Designing a minibinder for a double zinc ribbon protein

A tyrosine flanked by a lysine and an arginine is the landmark of this site on a double zinc ribbon domain-containing protein from the Terrabacteria group. Every structure and binding effect described here comes from a model, and none is an experimental result.

Target sequence: MLKTFLDMLYPVRCPVCGNIVIPKDRNICTQCEDKLQFISEPRCKKCSKPIDDEQKEYCIDCEKREYHYEQGFSVWIYDSAIKKAIMDFKYRHKKEYAKYFTQAVVERYGNKILYLAPDALVPVPLHKSKYRERGYNQAEILARSIGKELNIPVLPDLLVRNKKTLPQKQLSDKERLKNLREAFEINKAYDENKISKLNRLMLVDDIYTTGSTIEACASVLKQKGISCVYFITLCTGKGF

Starting binder: MDYRAAIADPERRDEALAELHRRFQASMGEGFADFLRAYGLPPELIETPEQFRALAEQLEQEDLDFVIMYVEAGQ

Backbone model:
């Protein structure tokens, strides 16, 4: 078939090892997938981080901090098995890895996401300077791929990320370093009537660490009257 | 080492950041340059523990947390 010939020209590569995936109907090598640490119980009821005590409901961070999002989900524990795939997706233009990542999200959380019924997926915005260097936002690629599979709208520019930047050639080394701060805002181009119709949003990002970014985004959204904020990420660390 | 705890402690912070710098650069290899370029920084700008400490003081919390998680995940 013509499709089989085109597949020989553009083979699917395993996001973990980089090898051509065989058989062609898979998006990852079986051996590589077996090494991945999928998050399972017990886990934090707020952020999904794995925890080591079945009697605890929340991870250390969620016990200590008040997060404005309702609940979030992650697919894998960030470890040496997934580490390179995430780096390649983030920094090395391996956008095609979104196919496997989306498959994993949908297989694990597709029914849960549909049950929560978000009005839209909202990718966490990338720094303008990072976008200029990379040429893409990996969270947006992921959000669009998930949204296509689940038939959920994506608002790729609802949130924006502003960074105070001075021209690099005029800055001292210390001034260049000081120029890294940023804040999240609702994109001013958004019609307030359109925003008022949004009640439930799901943030999308590749990595959840301590929740600082997700919380900053959720806080901005809640200030605009969004009732529920959820998130989905590919990876997180241990909650213990 | 629990880098988050150590960095929060003023008595341990400088040594913890110096160790974090060494391990991040060593394990990231070529990726360290990509990380710096994402901020519009030339890779040679962060060569010493003092320069890395200055970077860490200016990073958004998410990026510092990523560096810690990357190092703790190992190779």
């Amino acid at each position: 078939m013509l499709k089989t010939f085109l597949d020989m020209l553009y083979p699917v590569r395993c996001p973990v090892c980089g090898n051509i995936v065989i058989p062609k109907d898979r998006n990852i090598c079986t051996q590589c997938e077996d090494k991945l640490q999928f998050i399972s119980e017990p886990r934090c009821k707020k952020c999904s981080k794995p925890i080591d005590d079945e009697q605890k409901e929340y991870c250390i961070d969620c016990e200590k901090r008040e997060y404005h999002y309702e609940q979030g989900f992650s697919v894998w524990i960030y470890d040496s098995a997934i580490k390179k795939a995430i780096m390649d997706f983030k920094y090395r233009h391996k956008k095609e890895y979104a196919k496997y990542f989306t498959q994993a999200v949908v297989e694990r959380y597709g029914n849960k996401i549909l049950y929560l019924a978000p009005d839209a997926l909202v990718p966490v915005p990338l720094h303008k300077s990072k976008y200029r260097e990379r040429g893409y936002n990996q969270a947006e690629i992921l959000a669009r791929s998930i949204g296509k599979e689940l038939n959920i709208p994506v608002l790729p520019d609802l949130l924006v990320r502003n960074k105070k930047t001075l021209p690099q050639k005029q800055l001292s080394d210390k001034e260049r370093l000081k120029n890294l701060r940023e804040a999240f805002e609702i994109n001013k181009a958004y019609d307030e009537n359109k925003i008022s119709k949004l009640n439930r949003l799901m943030l999308v990002d590749d990595i959840y660490t301590t929740g600082s970014t997700i919380e900053a985004c959720a806080s901005v959204l809640k200030q605009k009257g969004i009732s529920c904020v959820y998130f989905i990420t590919l990876c997180t660390g241990k909650g213990f | 080492m629990d880098y988050r705890a150590a960095i929060a402690d003023p008595e341990r912070r400088d040594e913890a950041l110096a160790e974090l710098h060494r391990r991040f650069q060593a394990s990231m290899g070529e990726g360290f340059a990509d990380f710096l370029r994402a901020y519009g920084l030339p890779p040679e700008l962060i060569e010493t523990p003092e320069q890395f400490r200055a970077l860490a003081e200016q990073l958004e919390q998410e990026d510092l947390d990523f560096v810690i998680m990357y190092v703790e995940a190992g190779q």

That tyrosine is the target's Y91. All mutations are in the 75-residue helical binder, so any residue numbered above 75 belongs to the target. Each mutant is compared with the baseline, the best design so far.

1. Problem: What happens with S27→R in helix 2 and A38→V in helix 3, plus F66→Y in helix 5? Solution: The mutant is a far poorer predicted binder and is discarded. In the baseline, S27 grazes target K83, A38 rests against Y91 with a backbone hydrogen bond to K130, and F66 lies on M87 and I207. Each replacement is larger, so crowding is plausible, but the mutant has no reliable placement to inspect.

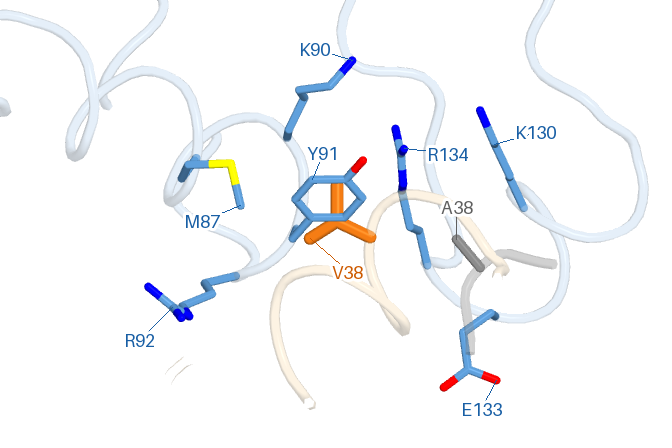
A38→V, overlaid on the earlier pose near target Y91 and K130, with the old side chain gray, the new one orange and target residues blue. Dashes in these pictures mark polar contacts in a single prediction; the text follows the consensus of the predictions, so the two can differ.

2. Problem: How does G74→A, near the end of helix 5, fare? Solution: It is predicted to be tolerated, with no real gain, so glycine stays. The backbone hydrogen bond to target K83 gives way to a glancing contact, and binder D65 loses its hydrogen bond to T209. Neither bond seems decisive.

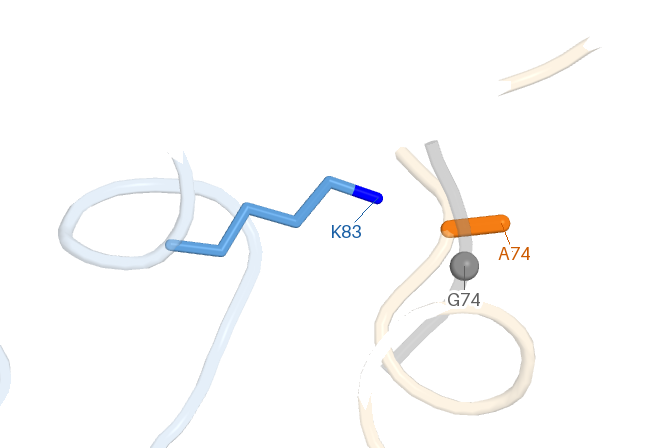
G74→A beside target K83.

3. Problem: What follows from R4→A in helix 1 together with M69→S in helix 5? Solution: The pair comes out far behind in the prediction and is dropped. R4 has a salt bridge to target D61 and leans on T210, though it also sits near the like-charged target K49. M69 nestles against Y78, I207 and T209. A small polar serine would probably leave that greasy patch uncovered, but the mutant's pose is uncertain and either mutation could be responsible.

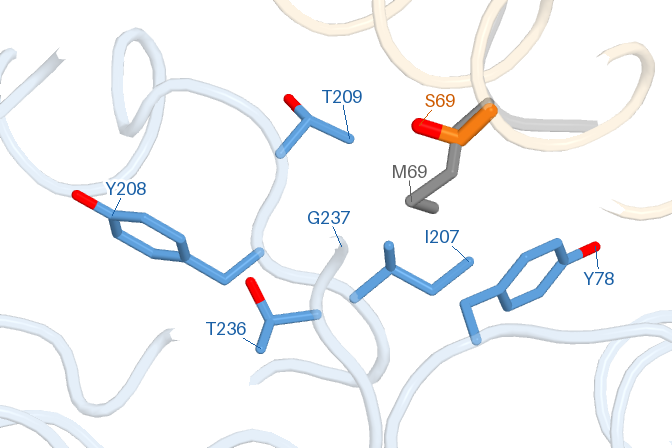
M69→S, overlaid on the earlier pose near target Y78, I207 and T209.

4. Problem: What about E60→N, in the loop before helix 5, with E62→L inside that helix? Solution: This mutant is predicted to bind far worse, and the baseline stands. E60 touches target R181 and hydrogen-bonds to the backbone of E182, while E62 pairs with R161 and hydrogen-bonds to T213. No dependable pose emerges, but removing acids from beside arginines is a likely cost.

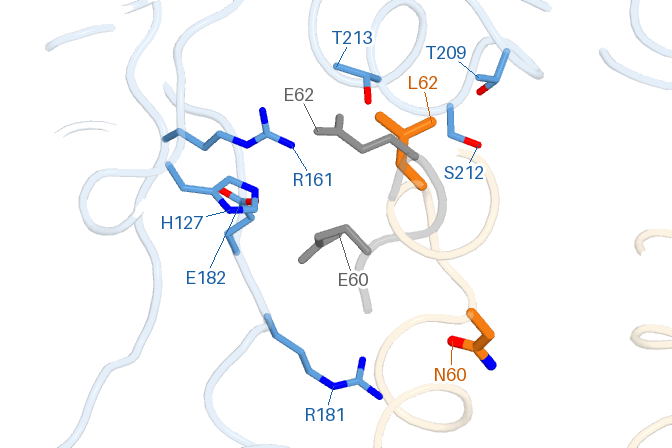
E60→N and E62→L, overlaid on the earlier pose near target R161, R181, E182 and T213.

5. Problem: What does F66→D do on its own in helix 5? Solution: It gives a far better predicted binder, which becomes the baseline. Phenylalanine lies on target M87 and I207, whereas aspartate forms a salt bridge with K90 and a hydrogen bond with Y91. The pose shifts: binder F24 reaches M87, E60 meets K164 and T165, and D65 leaves T209. The acid apparently satisfies polar partners that the ring cannot, while another phenylalanine takes over at M87.

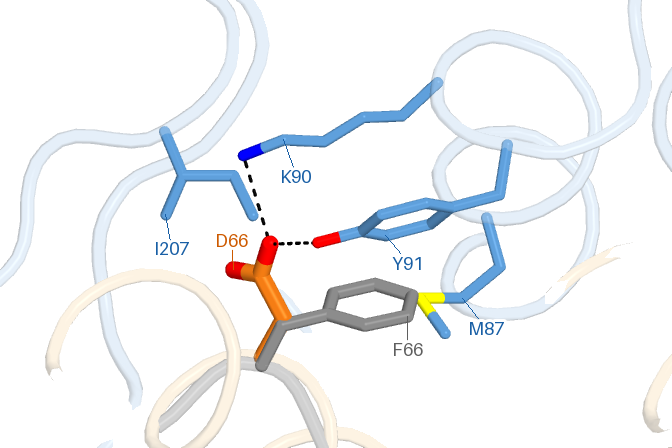
F66→D near target M87, K90, Y91 and I207, with the old binder laid onto the new pose.

6. Problem: How does the loop respond to E60→S? Solution: The mutation is predicted to be very damaging and is not kept. E60 now lies along target K130, K164 and T165, with a salt bridge to K130, which serine only brushes. Neighboring Q61 also loses its backbone hydrogen bond to T165 and its contact with P167. The long acid seems to hold this stretch against the target.

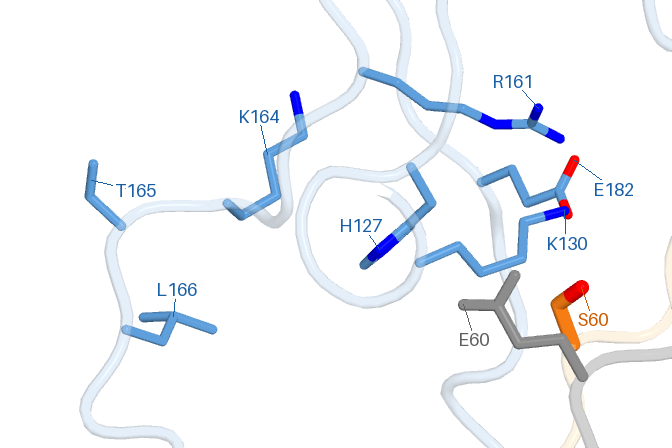
E60→S near target K130, K164 and T165.

7. Problem: What comes of Y39→Q in helix 3 with E72→R in helix 5? Solution: The mutant comes out ahead in the prediction, and both mutations enter the baseline. Position 39 only skims target Y91 and E133, before and after. E72 has no lasting partner, but arginine hydrogen-bonds to the backbone of K238 and G239. A long hydrogen-bond donor suits exposed loop carbonyls, which may explain the gain, although the mutations are not tested separately.

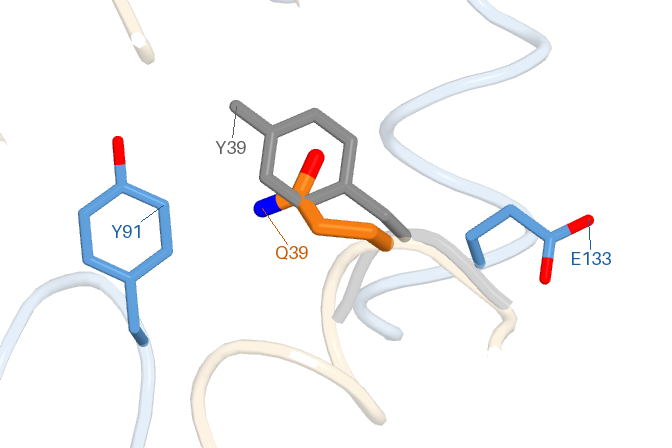
Y39→Q near target Y91 and E133.

8. Problem: What is the effect of Y70→W in helix 5? Solution: It is far inferior by the score, so tyrosine stays. Tryptophan keeps the backbone hydrogen bond to target K83 and the packing against K83 and M87, and adds K84. Elsewhere, binder E62 loses a salt bridge to K90, though it also escapes the like-charged D206, and R72 loses its bond to K238. The bulkier ring may nudge the whole helix out of place.

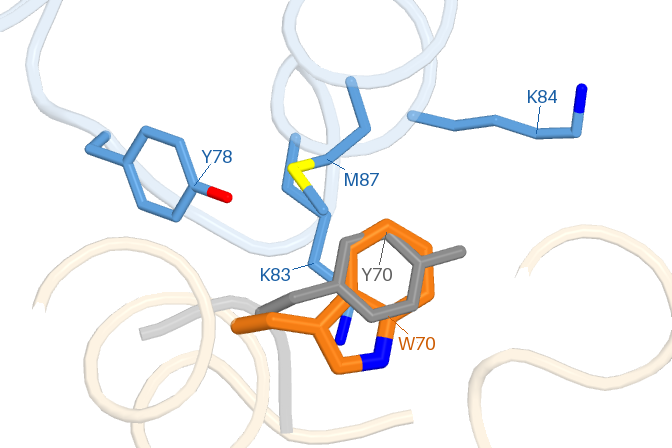
Y70→W near target K83, K84 and M87.

9. Problem: Where does L64→S, in helix 5, leave the design? Solution: It is predicted to bind far worse and is set aside. Leucine sits against target P167, a natural match of nonpolar surfaces, while the serine mutant cannot be placed with confidence. Serine may both forfeit that contact and weaken the helix.

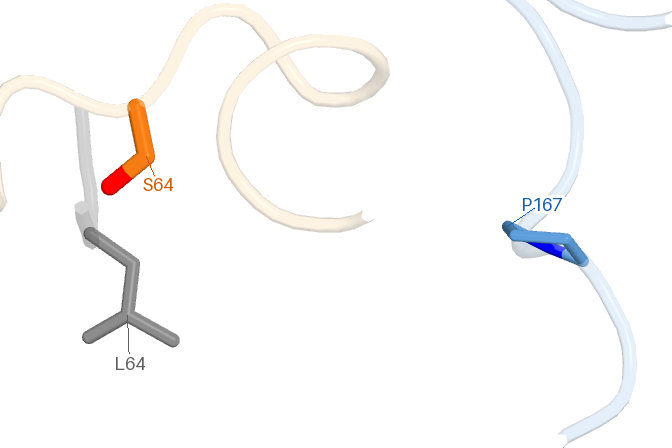
L64→S beside target P167.

10. Problem: What results from R4→I and A5→V in helix 1, with F24→T in helix 2? Solution: The mutant is a much poorer predicted binder and goes no further. In the baseline, R4 touches target F240 near the like-charged R176, A5 has no regular partner, and F24 covers M87. Losing that cover could hurt, as could putting beta-branched residues into helices, but no trustworthy pose is available to decide.

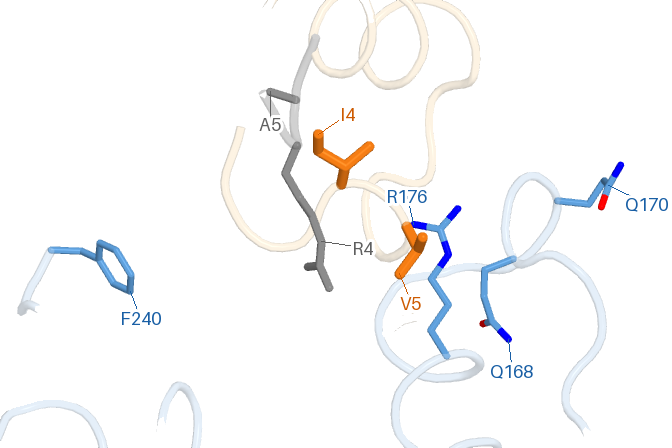
R4→I and A5→V near target R176 and F240.

11. Problem: How do E30→W and F35→Y in helix 3 fare alongside L64→M? Solution: They come out far behind in the prediction, and none is kept. Tryptophan settles on target R92, which E30 hardly reaches, and position 35 stays on Y91. Methionine, however, loses P167, Q61 lets go of T165 and P167, and E60 stops packing against K130. As with L64→S, the trouble may lie at the start of helix 5, though the other mutations could contribute.

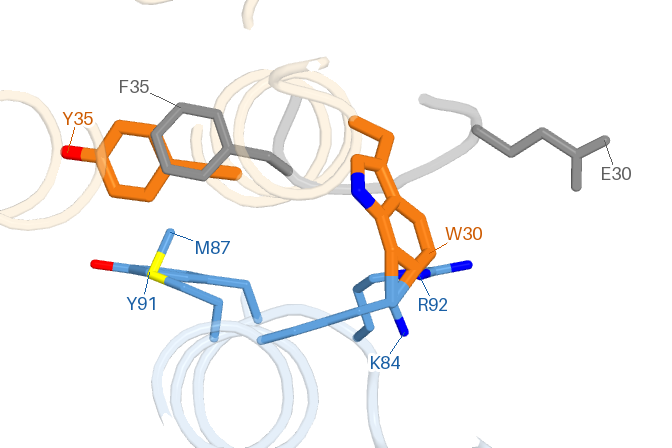
F35→Y and E30→W near target M87, Y91 and R92.

12. Problem: What happens with L59→A in the loop and R72→M? Solution: The mutant is inferior by the score, and the baseline holds. Position 59 makes only faint contact around target L166 and P167 either way. Methionine cannot donate arginine's hydrogen bonds to K238 and G239, and merely grazes F240. This supports a role for R72 without isolating it.

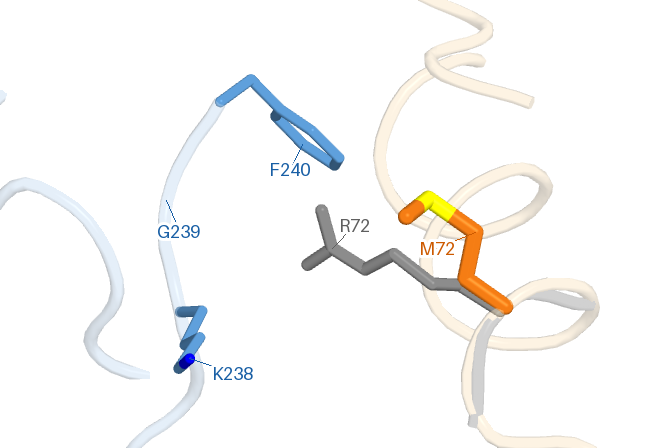
R72→M near target K238, G239 and F240.

13. Problem: What do Q61→D, M69→L and R72→S do together in helix 5? Solution: They are predicted to be highly damaging and are dropped. Aspartate gains a salt bridge to target R176 but gives up T165 and P167. Leucine keeps Y78, I207 and F240 but misses T209, and serine finds no steady partner. The binder moves: F32 replaces F24 and M28 on M87, A38 leaves Y91, and G74 bonds to K83. The new contacts apparently fail to repay these scattered losses.

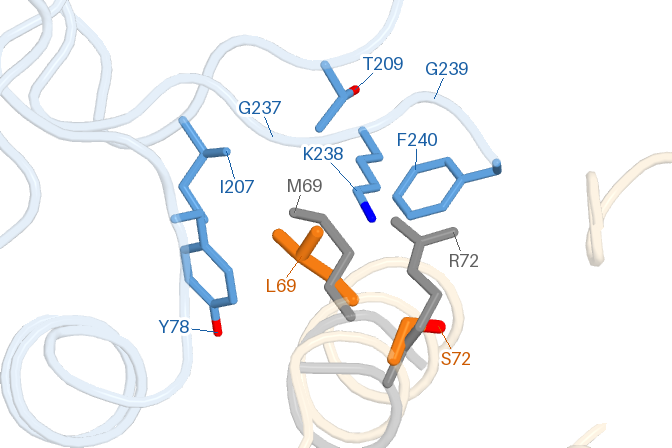
M69→L and R72→S near target Y78, I207, T209, K238 and F240.

14. Problem: What difference does G74→D make? Solution: The prediction is essentially level, so glycine remains. G74 has no steady contact in this baseline, while aspartate forms a salt bridge with target K83. Binder S27 also bonds to K83, and R72 meets F240. The contacts do not explain the lack of gain, though charge pairs at an exposed edge are often worth little.

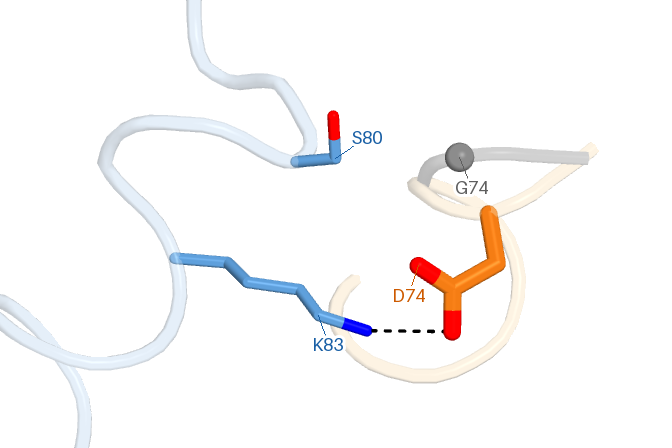
G74→D near target S80 and K83.

15. Problem: How does the combination of R4→L, L59→T and M69→V perform? Solution: It is predicted to bind much worse and is discarded. In the baseline, R4 touches target F240, L59 skims L166 and P167, and M69 spans Y78, I207, T209 and F240. Valine may be too short for that span, but the pose is unresolved and the blame cannot be divided.

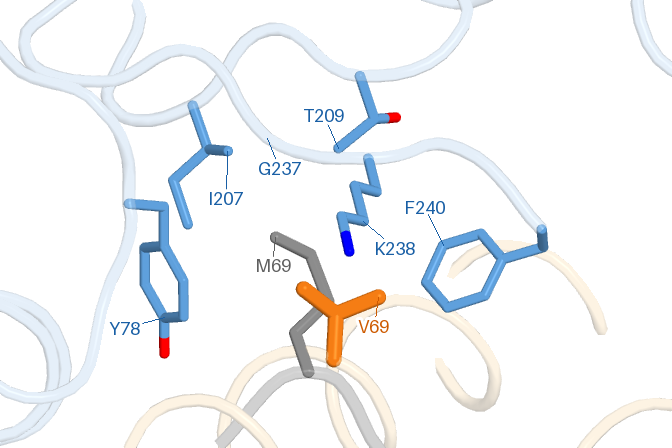
M69→V, overlaid on the earlier pose near target Y78, I207, T209 and F240.

16. Problem: What follows from F24→L, G31→F in helix 3, and Y70→W? Solution: The mutant is far inferior by the score and is not carried forward. F24 and Y70 both lie on target M87 in the baseline, and G31 just reaches R92. The model finds no convincing pose. Y70→W is already damaging alone in the prediction, so little can be learned about the other mutations.

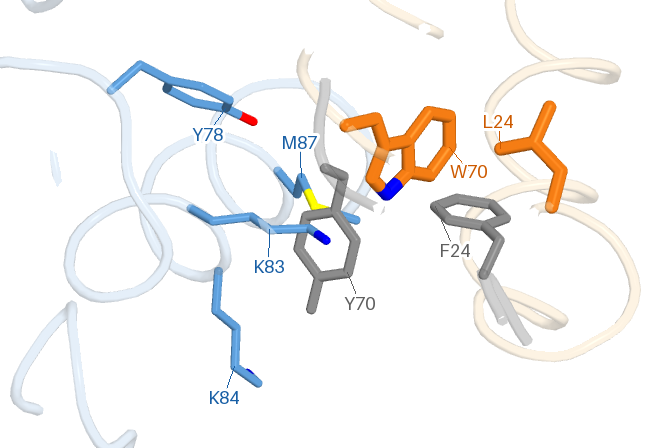
Y70→W and F24→L near target K83, K84 and M87.

17. Problem: What comes of E30→D, L55→A in helix 4, and Q61→E? Solution: The set is predicted to be advantageous and becomes the baseline. Position 30 still only brushes target R92, and position 55 stays without a steady partner. Glutamate keeps glutamine's backbone bond to T165 and its contact with P167, adding a salt bridge to R176, while binder F35 gains M87. Unlike the shorter aspartate, glutamate may be able to reach R176 without dragging the backbone along. It is the likeliest contributor, but is not tested alone.

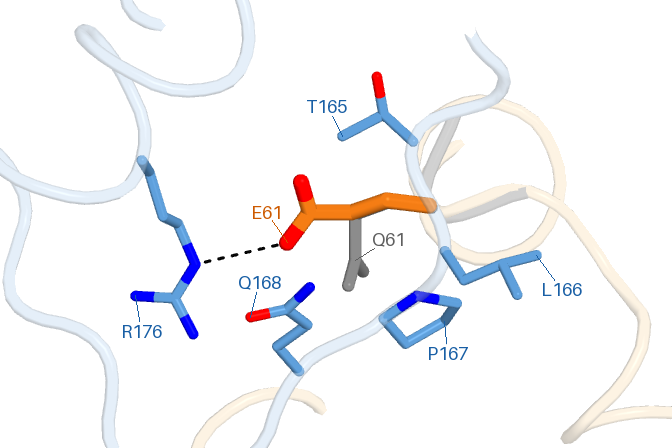
Q61→E near target T165, P167 and R176.

18. Problem: How does Y70→F compare? Solution: It is predicted to be tolerated, finishing about even, and tyrosine is retained. Phenylalanine preserves the contacts with target K83 and M87 and adds K84. The hydroxyl therefore seems dispensable. Since tryptophan also touches K84, its poor showing more likely reflects size than that contact.

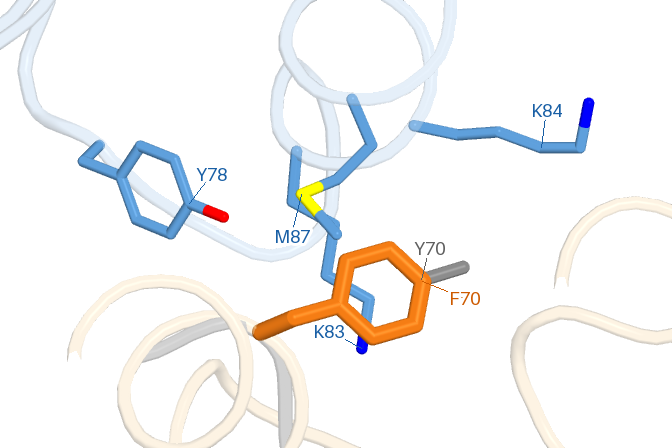
Y70→F near target K83, K84 and M87.

The best design overall is mutant 17, carrying E30→D, Y39→Q, L55→A, Q61→E, F66→D and E72→R. It is a far better predicted binder than the start, with a confidently modelled interface.

Final binder: MDYRAAIADPERRDEALAELHRRFQASMGDGFADFLRAQGLPPELIETPEQFRAAAEQLEEEDLDDVIMYVRAGQ

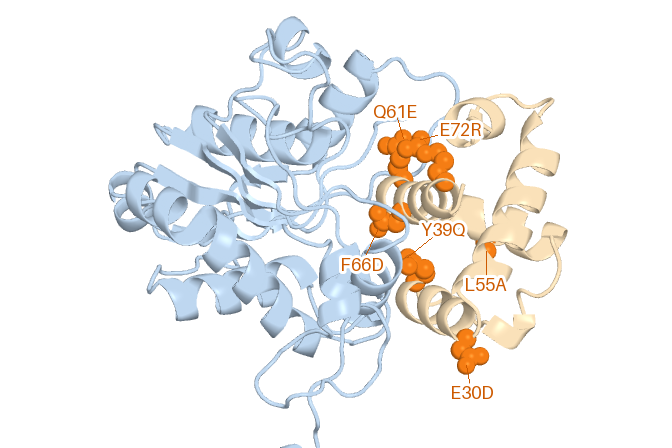
The final complex, with the target pale blue, the binder pale orange and the side chains that differ from the start as orange spheres.

The predictions favor acids along the start of helix 5 and the loop before it, facing the target's basic residues. The clearest cases are aspartate at binder position 66, against K90 and Y91, and glutamate at 60, along K130 and K164. E61 pairs with R176, E62 with R161, and D63 with K130 and R134, while D34 in helix 3 pairs with R92.

They also favor well-fitted nonpolar side chains: leucine at 64 on target P167, tyrosine or phenylalanine at 70 on K83 and M87, and F24, M28 and F35 around M87. Methionine at 69 and arginine at 72, facing the target's loop from K238 to F240, look worth keeping, though that evidence comes from combined mutations. Position 74 accepts glycine, alanine or aspartate. The predictions argue against serine at 60 or 64, tryptophan at 70, and new contacts gained at the cost of the hold on T165 and P167.